# Minibinder substitutions against holo-[acyl-carrier-protein] synthase

The target is holo-[acyl-carrier-protein] synthase from Gammaproteobacteria.

Target sequence: MKSSFEGFFVFGRHMILGIGSDMVEVARIAALQQKHPTFAQRILCEQEYAQWQSRKACVAFLAKRWAAKEAVFKALGTGLRDGMRFQQVCIENDALGKPEVCLHGAAAQRAAQMGIRVIHLSLSDERNFALAFAVAEGDLTGTV

Starting minibinder: DRVFRLLIDAASRYVRRRARANGVPATVRSRLIRDPDGDVVRIEVDVRTPEQRFRLVIDIDPDLDDDSRVEPLN

All structures and binding effects here are computed predictions; none has been measured.

## Helix 1 and the binder's strands

The mutant with Arg18 to Met and Arg69 to Met shows greatly reduced predicted binding. In the parent, the best design so far, Arg18 on helix 1 lies against target Phe11 and His120, hydrogen-bonds to that histidine and forms a salt bridge with target Glu137. Arg69, on strand 4, has no lasting contact. The mutant cannot be placed reliably. Losing Arg18's polar interactions is the likelier cause, although neither substitution is tested alone.

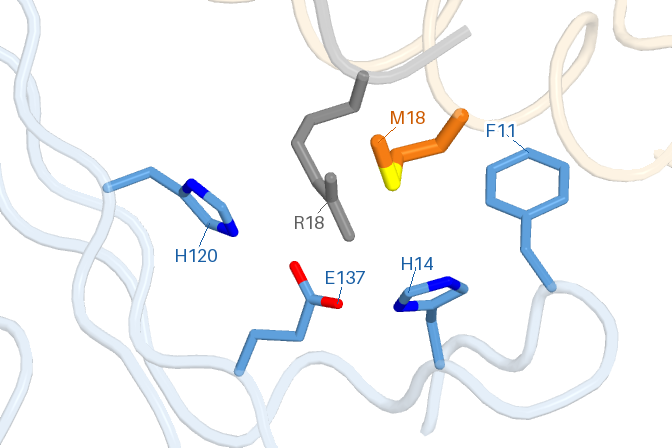
Arg18 to Met, with the old side chain in gray, the new one in orange, and target Phe11, His14, His120 and Glu137 in blue. Dashes in these pictures mark polar contacts in a single prediction; the discussion ignores those that don't recur across predictions.

The predicted effect of Leu6 to Tyr on binding is about neutral, and the parent stays. On helix 1, leucine touches target Glu126 and Leu131. Tyrosine rests against target Leu123, Ser124, Leu131 and Ala132, and hydrogen-bonds to Ser122 and the nearby backbone. The binder shifts, and its Val3 gains contact with target Leu131 while its Leu7 loses it. The new bonds may only repay the cost of burying a hydroxyl.

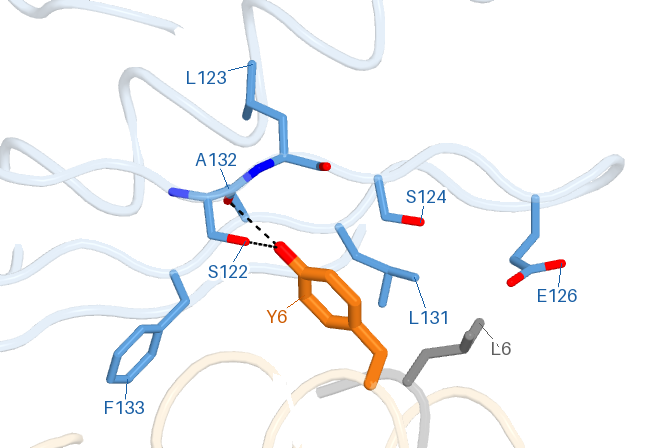
Leu6 to Tyr, with target Ser122, Leu123, Ser124, Glu126 and Leu131.

For the mutant with Phe54 to Met and Arg69 to Val, binding is expected to deteriorate, so both are dropped. Phe54, on strand 3, sits against target Val10 and Phe11, whereas methionine meets Phe9 and Ile16. Binder Val47 and Thr49 also reach target Phe9, binder Leu6 leaves target Leu131, and position 69 stays unengaged. A flexible chain may fit this hydrophobic patch less well than a flat ring.

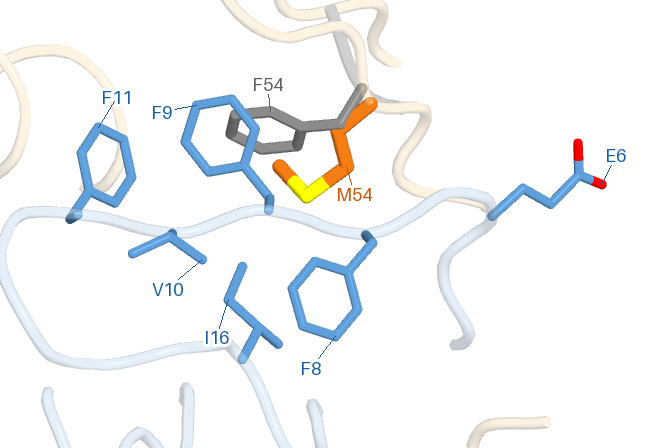
Phe54 to Met, with target Phe8, Phe9, Val10, Phe11 and Ile16.

The mutant combining Arg18 to Ala, Asn22 to Ile, Asp66 to Phe and Val70 to Glu shows far poorer predicted binding and is discarded. No dependable arrangement emerges. Alanine cannot keep Arg18's salt bridge to target Glu137, nor phenylalanine the one from Asp66, on strand 4, to target Lys74. In the parent, Asn22 touches target Phe11 and Val70 has no regular partner. The lost charge pairs may matter, but the effects cannot be separated.

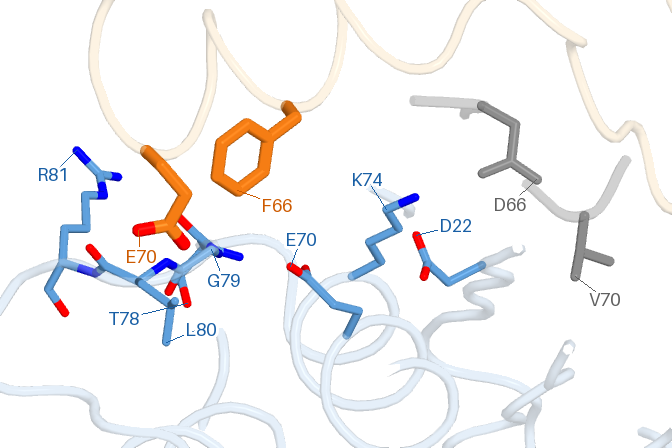
Asp66 to Phe and Val70 to Glu, laid onto the parent's pose, with target Asp22, Glu70 and Lys74.

With Val15 to Leu and Asn22 to Thr, the mutant shows sharply reduced modelled binding, and the parent stands. Both positions lie on helix 1 near target Phe11, which Val15 grazes and Asn22 rests against. Extra bulk at 15 or a beta-branched residue at 22 might disturb this end of the helix, but there is no trustworthy complex to confirm either.

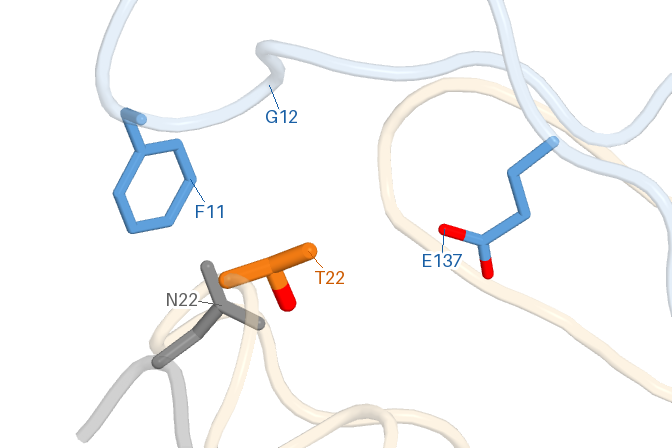
Asn22 to Thr, with target Phe11, Gly12 and Glu137.

## Along the binding face of helix 1

The computed effect of Val3 to Pro on binding is an improvement, and this mutant becomes the parent. Valine contacts target Met23 and Phe129; proline keeps only Phe129. The binder repositions so that its Arg18 and Asn22 hydrogen-bond to target His14 and its Asp66 no longer sits close to the like-charged target Asp22, though its Tyr14 leaves target Phe11. Proline is well tolerated in a helix's first turn, and the gain may come from the overall shift more than from local packing.

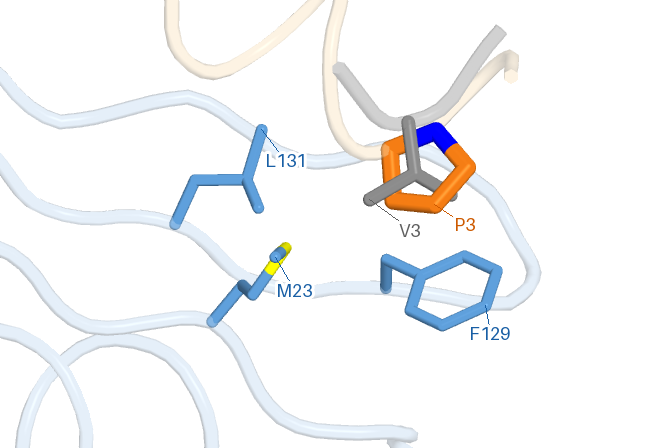
Val3 to Pro, with target Met23, Phe129 and Leu131.

For the Arg18 to Lys mutant, predicted binding remains about the same, and arginine is retained. Lysine preserves the salt bridge to target Glu137 and the contact with Phe11, and leans on His14, but gives up the hydrogen bonds to His14 and His120. Binder Leu7, Ala10 and Val24 gain contacts with target Met23, Phe133 and Phe11, respectively. A positive charge on a long side chain seems to be the main requirement.

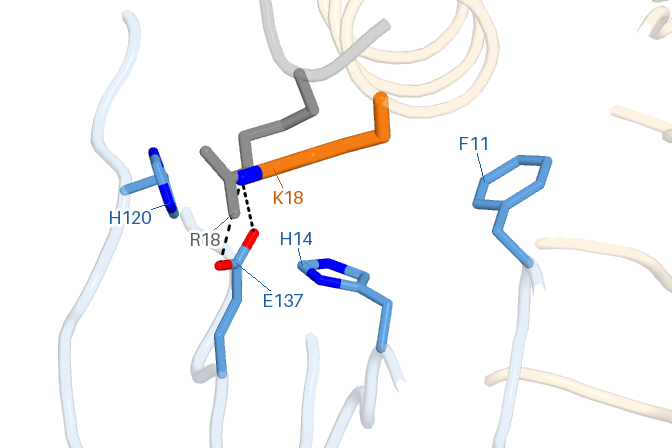
Arg18 to Lys, with target Phe11, His14, His120 and Glu137.

The mutant with Phe4 to Arg and Arg13 to Val shows essentially unchanged predicted binding and is not adopted. Arg4 touches target Met23 as phenylalanine does, presumably through its aliphatic stem. Val13 trades a hydrogen bond to the backbone of target Leu123 for packing against Ser122. Either both positions are tolerant or their effects cancel.

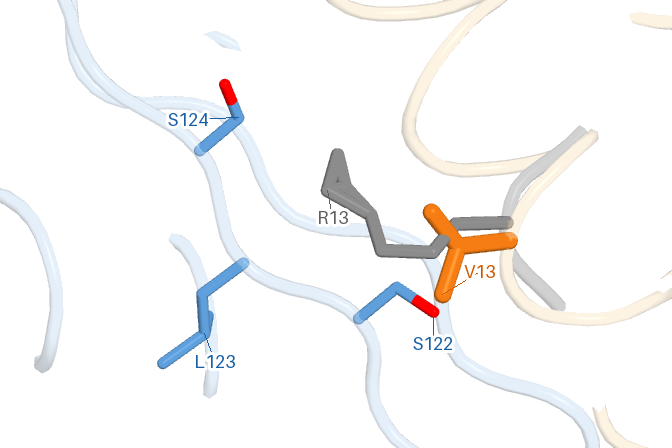
Arg13 to Val, with target Ser122, Leu123 and Ser124.

## Strand 4 and the patch around target Glu137

The Pro72 to Asn mutant shows improved predicted binding and becomes the parent. Both residues, at the end of strand 4, lie against target Phe8, so the contacts do not explain the gain. Asparagine restores a backbone NH and relaxes proline's constraint, which may suit the strand.

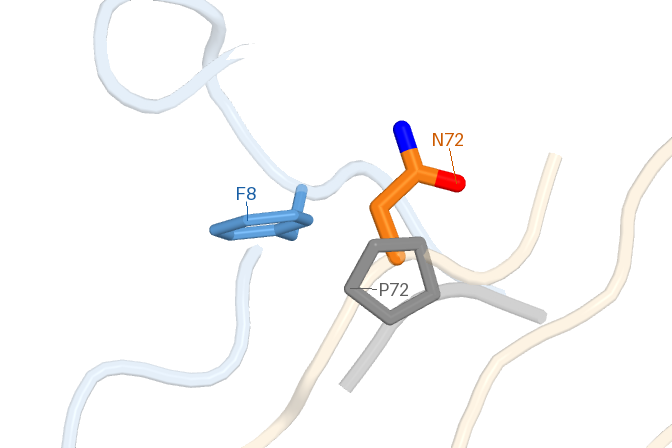
Pro72 to Asn, with target Phe8.

The joint effect of Tyr14 to Trp, Arg18 to Asp, Ile58 to His and Asn72 to Met is a large reduction in predicted binding; none is kept. The mutant has no credible placement. In the parent, Tyr14 on helix 1 nestles among target His120, Phe133 and Val135 and hydrogen-bonds to Glu137, while binder Ile58 and Asn72 touch target Phe133 and Phe8, respectively. Tryptophan lacks the hydroxyl, aspartate would face target Glu137 with a like charge, and histidine adds polarity to a hydrophobic contact. Any of these could contribute.

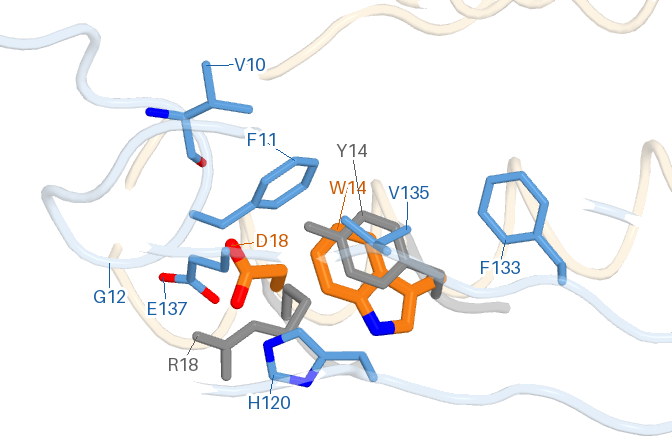
Tyr14 to Trp and Arg18 to Asp, with target Phe11, His120, Phe133, Val135 and Glu137.

For the Glu71 to Ile mutant, binding is predicted to weaken, and glutamate stays. On strand 4, Glu71 has no persistent target contact, and isoleucine only brushes target Phe8. Binder Ile58 and Ser68 gain contacts with target Ser21, and the backbone of binder Asp66 bonds to target Lys74. These additions leave the decline unexplained.

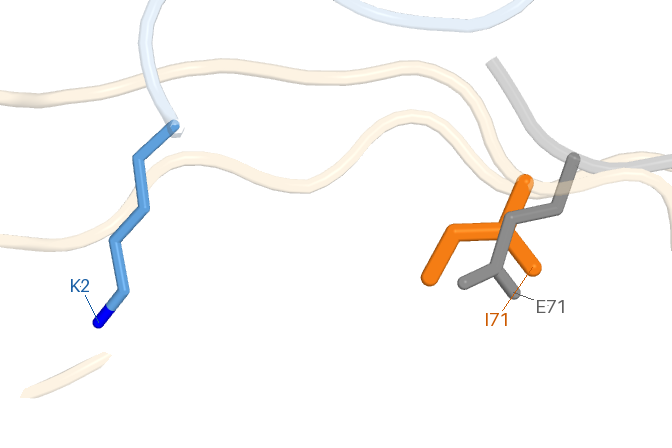
Glu71 to Ile, with target Lys2.

The mutant with Asp65 to Arg and Asp66 to Leu shows better predicted binding and is the new parent. Neither aspartate engages the target consistently by now, and neither does Arg65. Leu66 settles against target Ser21, Asp22 and Met23, with a backbone hydrogen bond to Lys74. Binder Ser68 gains contacts with target Gly20 and Ser21, while binder Leu7 loses its contact with that serine. Replacing an acid with a hydrophobic side chain near target Asp22 plausibly helps, though the charge reversal at 65 may contribute.

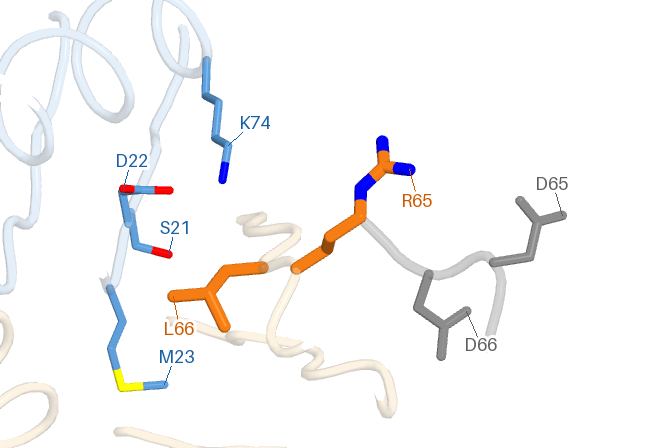
Asp66 to Leu and Asp65 to Arg, with the old binder laid onto the new pose, beside target Ser21, Asp22, Met23 and Lys74.

## Helix 1 against the target's strands

The mutant carrying Leu6 to Tyr, Leu7 to Trp, Ala19 to Tyr and Gln52 to Ile shows reduced computed binding and is set aside. Tyr6 and Trp7 spread further than the leucines across the surface around target Leu131 and Phe133, and both hydrogen-bond to the target's backbone. However, Tyr19 loses alanine's contact with target Phe11, and Ile52, on strand 3, loses glutamine's bonds to the backbone of target Phe9 and Phe11. Binder Pro3 and Phe4 also lose packing. These losses may outweigh what the larger rings add.

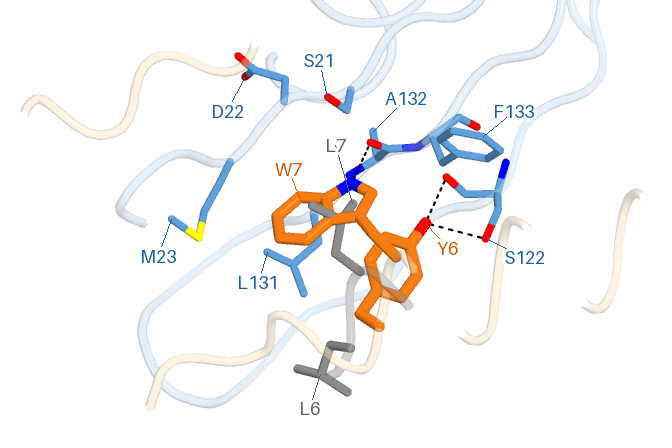
Leu6 to Tyr and Leu7 to Trp, with target Ser21, Met23, Ser122, Leu131, Ala132 and Phe133.

Judged against the parent, the effect of Ala10 to Leu, Asp39 to Asn, Leu64 to Gly and Arg69 to His is an improvement in predicted binding, and all four are carried forward. Ala10, on helix 1, reaches only target Ser122, by packing and a backbone hydrogen bond. Leucine spans target Ser122, Leu123, Ser124, Leu131, Ala132 and Phe133. Loop position 39 stays unengaged, while positions 64 and 69 still just skim target Met23 and Ile19. Filling the space at position 10 is the likeliest explanation, though it is not isolated.

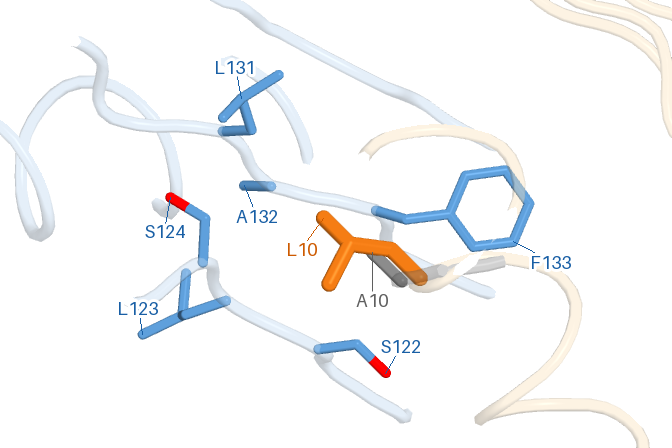
Ala10 to Leu, with target Ser122 through Ser124 and Leu131 through Phe133.

For the mutant with Leu10 to Ile, Val15 to Ser, Phe54 to Trp and Val70 to Tyr, binding is expected to deteriorate greatly, and the parent remains. Ile10 keeps most of leucine's neighbours but misses target Leu123. Ser15 loses target Phe11, and Trp54 exchanges target Phe8 and Val10 for Phe9. Tyr70 bonds to the backbone of target Ile16 but also leaves Phe8. Binder Arg18 and Asn22 lose their bonds to target His14. Together this suggests a disrupted fit around the target's phenylalanine-rich stretch.

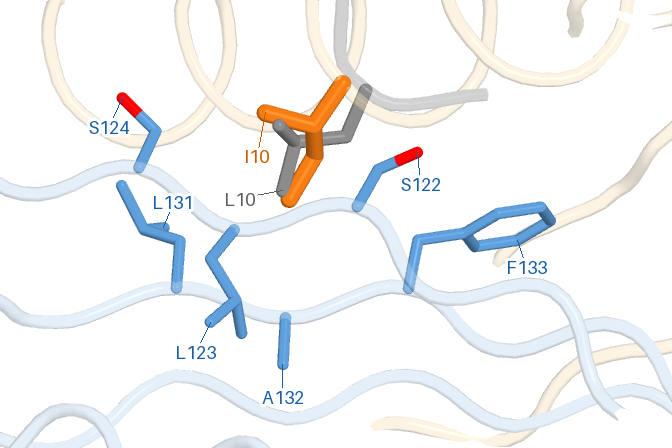
Leu10 to Ile, with target Ser122 through Ser124 and Leu131 through Phe133.

On the current parent, the Leu6 to Tyr mutant shows practically unchanged predicted binding, so leucine stays. Tyrosine now touches target Glu126 and Leu131 just as leucine does, and binder Tyr14 loses target Phe11. The hydrogen bonds seen earlier for Tyr6 are absent, perhaps because binder Leu10 occupies that space.

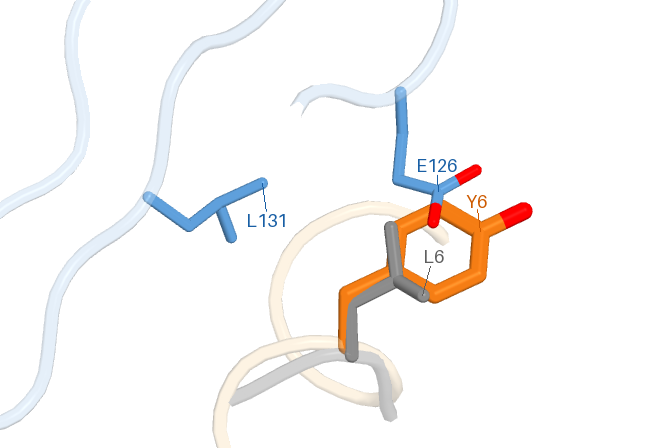
Leu6 to Tyr, with target Glu126 and Leu131.

The mutant with Arg2 to Asp, Leu6 to Arg, Leu10 to Ala and His69 to Arg shows reduced predicted binding and is dropped. Asp2 forfeits the salt bridge to target Glu126, and Arg6 touches that glutamate but loses target Leu131. Ala10 again reaches only target Ser122, while position 69 remains marginal. The result fits a role for both the charge at 2 and the bulk at 10, without separating them.

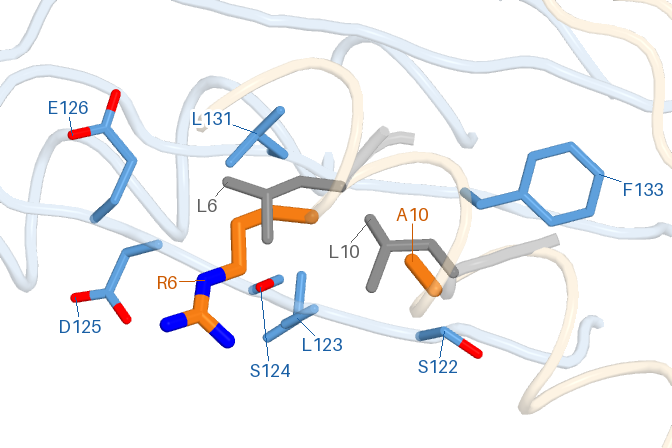
Leu10 to Ala and Leu6 to Arg, with target Ser122, Ser124, Glu126, Leu131 and Phe133.

The modelled effect of Leu6 to Ala with His69 to Arg on binding is roughly neutral, and the parent is kept. Ala6 retains target Glu126 but not Leu131, and Arg69 only grazes target Ser4 and Ile19. Binder Tyr14 and Val15 lose target Phe11, and binder Ile58 loses target Ser21, at no evident cost. Position 6 apparently does not need a large side chain.

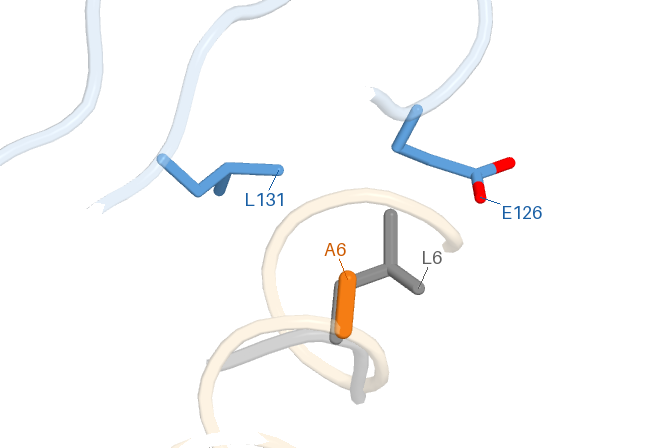
Leu6 to Ala, with target Glu126 and Leu131.

## The whole interface

The best design carries Val3 to Pro, Ala10 to Leu, Asp39 to Asn, Leu64 to Gly, Asp65 to Arg, Asp66 to Leu, Arg69 to His and Pro72 to Asn. Its predicted binding is far better than the starting design's, and its interface is modelled with confidence.

Final minibinder: DRPFRLLIDLASRYVRRRARANGVPATVRSRLIRDPDGNVVRIEVDVRTPEQRFRLVIDIDPDGRLDSHVENLN

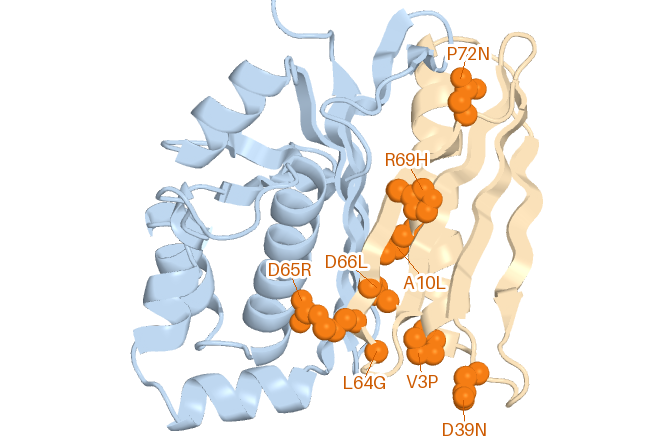
The final complex, with the target in pale blue, the binder in pale orange and side chains that differ from the start as orange spheres.

The predictions favor a helix with a hydrophobic face laid across target Met23, Phe129, Leu131 and Phe133. Proline at binder position 3 helps on its own, and leucine at 10 appears to fill space that alanine leaves open. Charged partners flank this face: binder Arg2 pairs with target Glu126, while binder Tyr14 and a long, positive residue at 18, arginine or lysine, engage target Glu137.

On the binder's strands, the favored design keeps Gln52 for bonding to the target's backbone, and Phe54 and Val70 for the hydrophobic patch around target Phe8, Phe11 and Ile16. Leucine at 66, introduced together with Arg65, suits the surface near target Asp22, and asparagine is preferred over proline at 72.

Extra bulk at position 6 brings no predicted benefit, even when it adds contacts. The changes to avoid, all seen only in combinations, are removing the positive charge at 2 or 18, shrinking Leu10, and replacing Tyr14, Val15, Asn22, Gln52 or Phe54, which together surround target Phe11.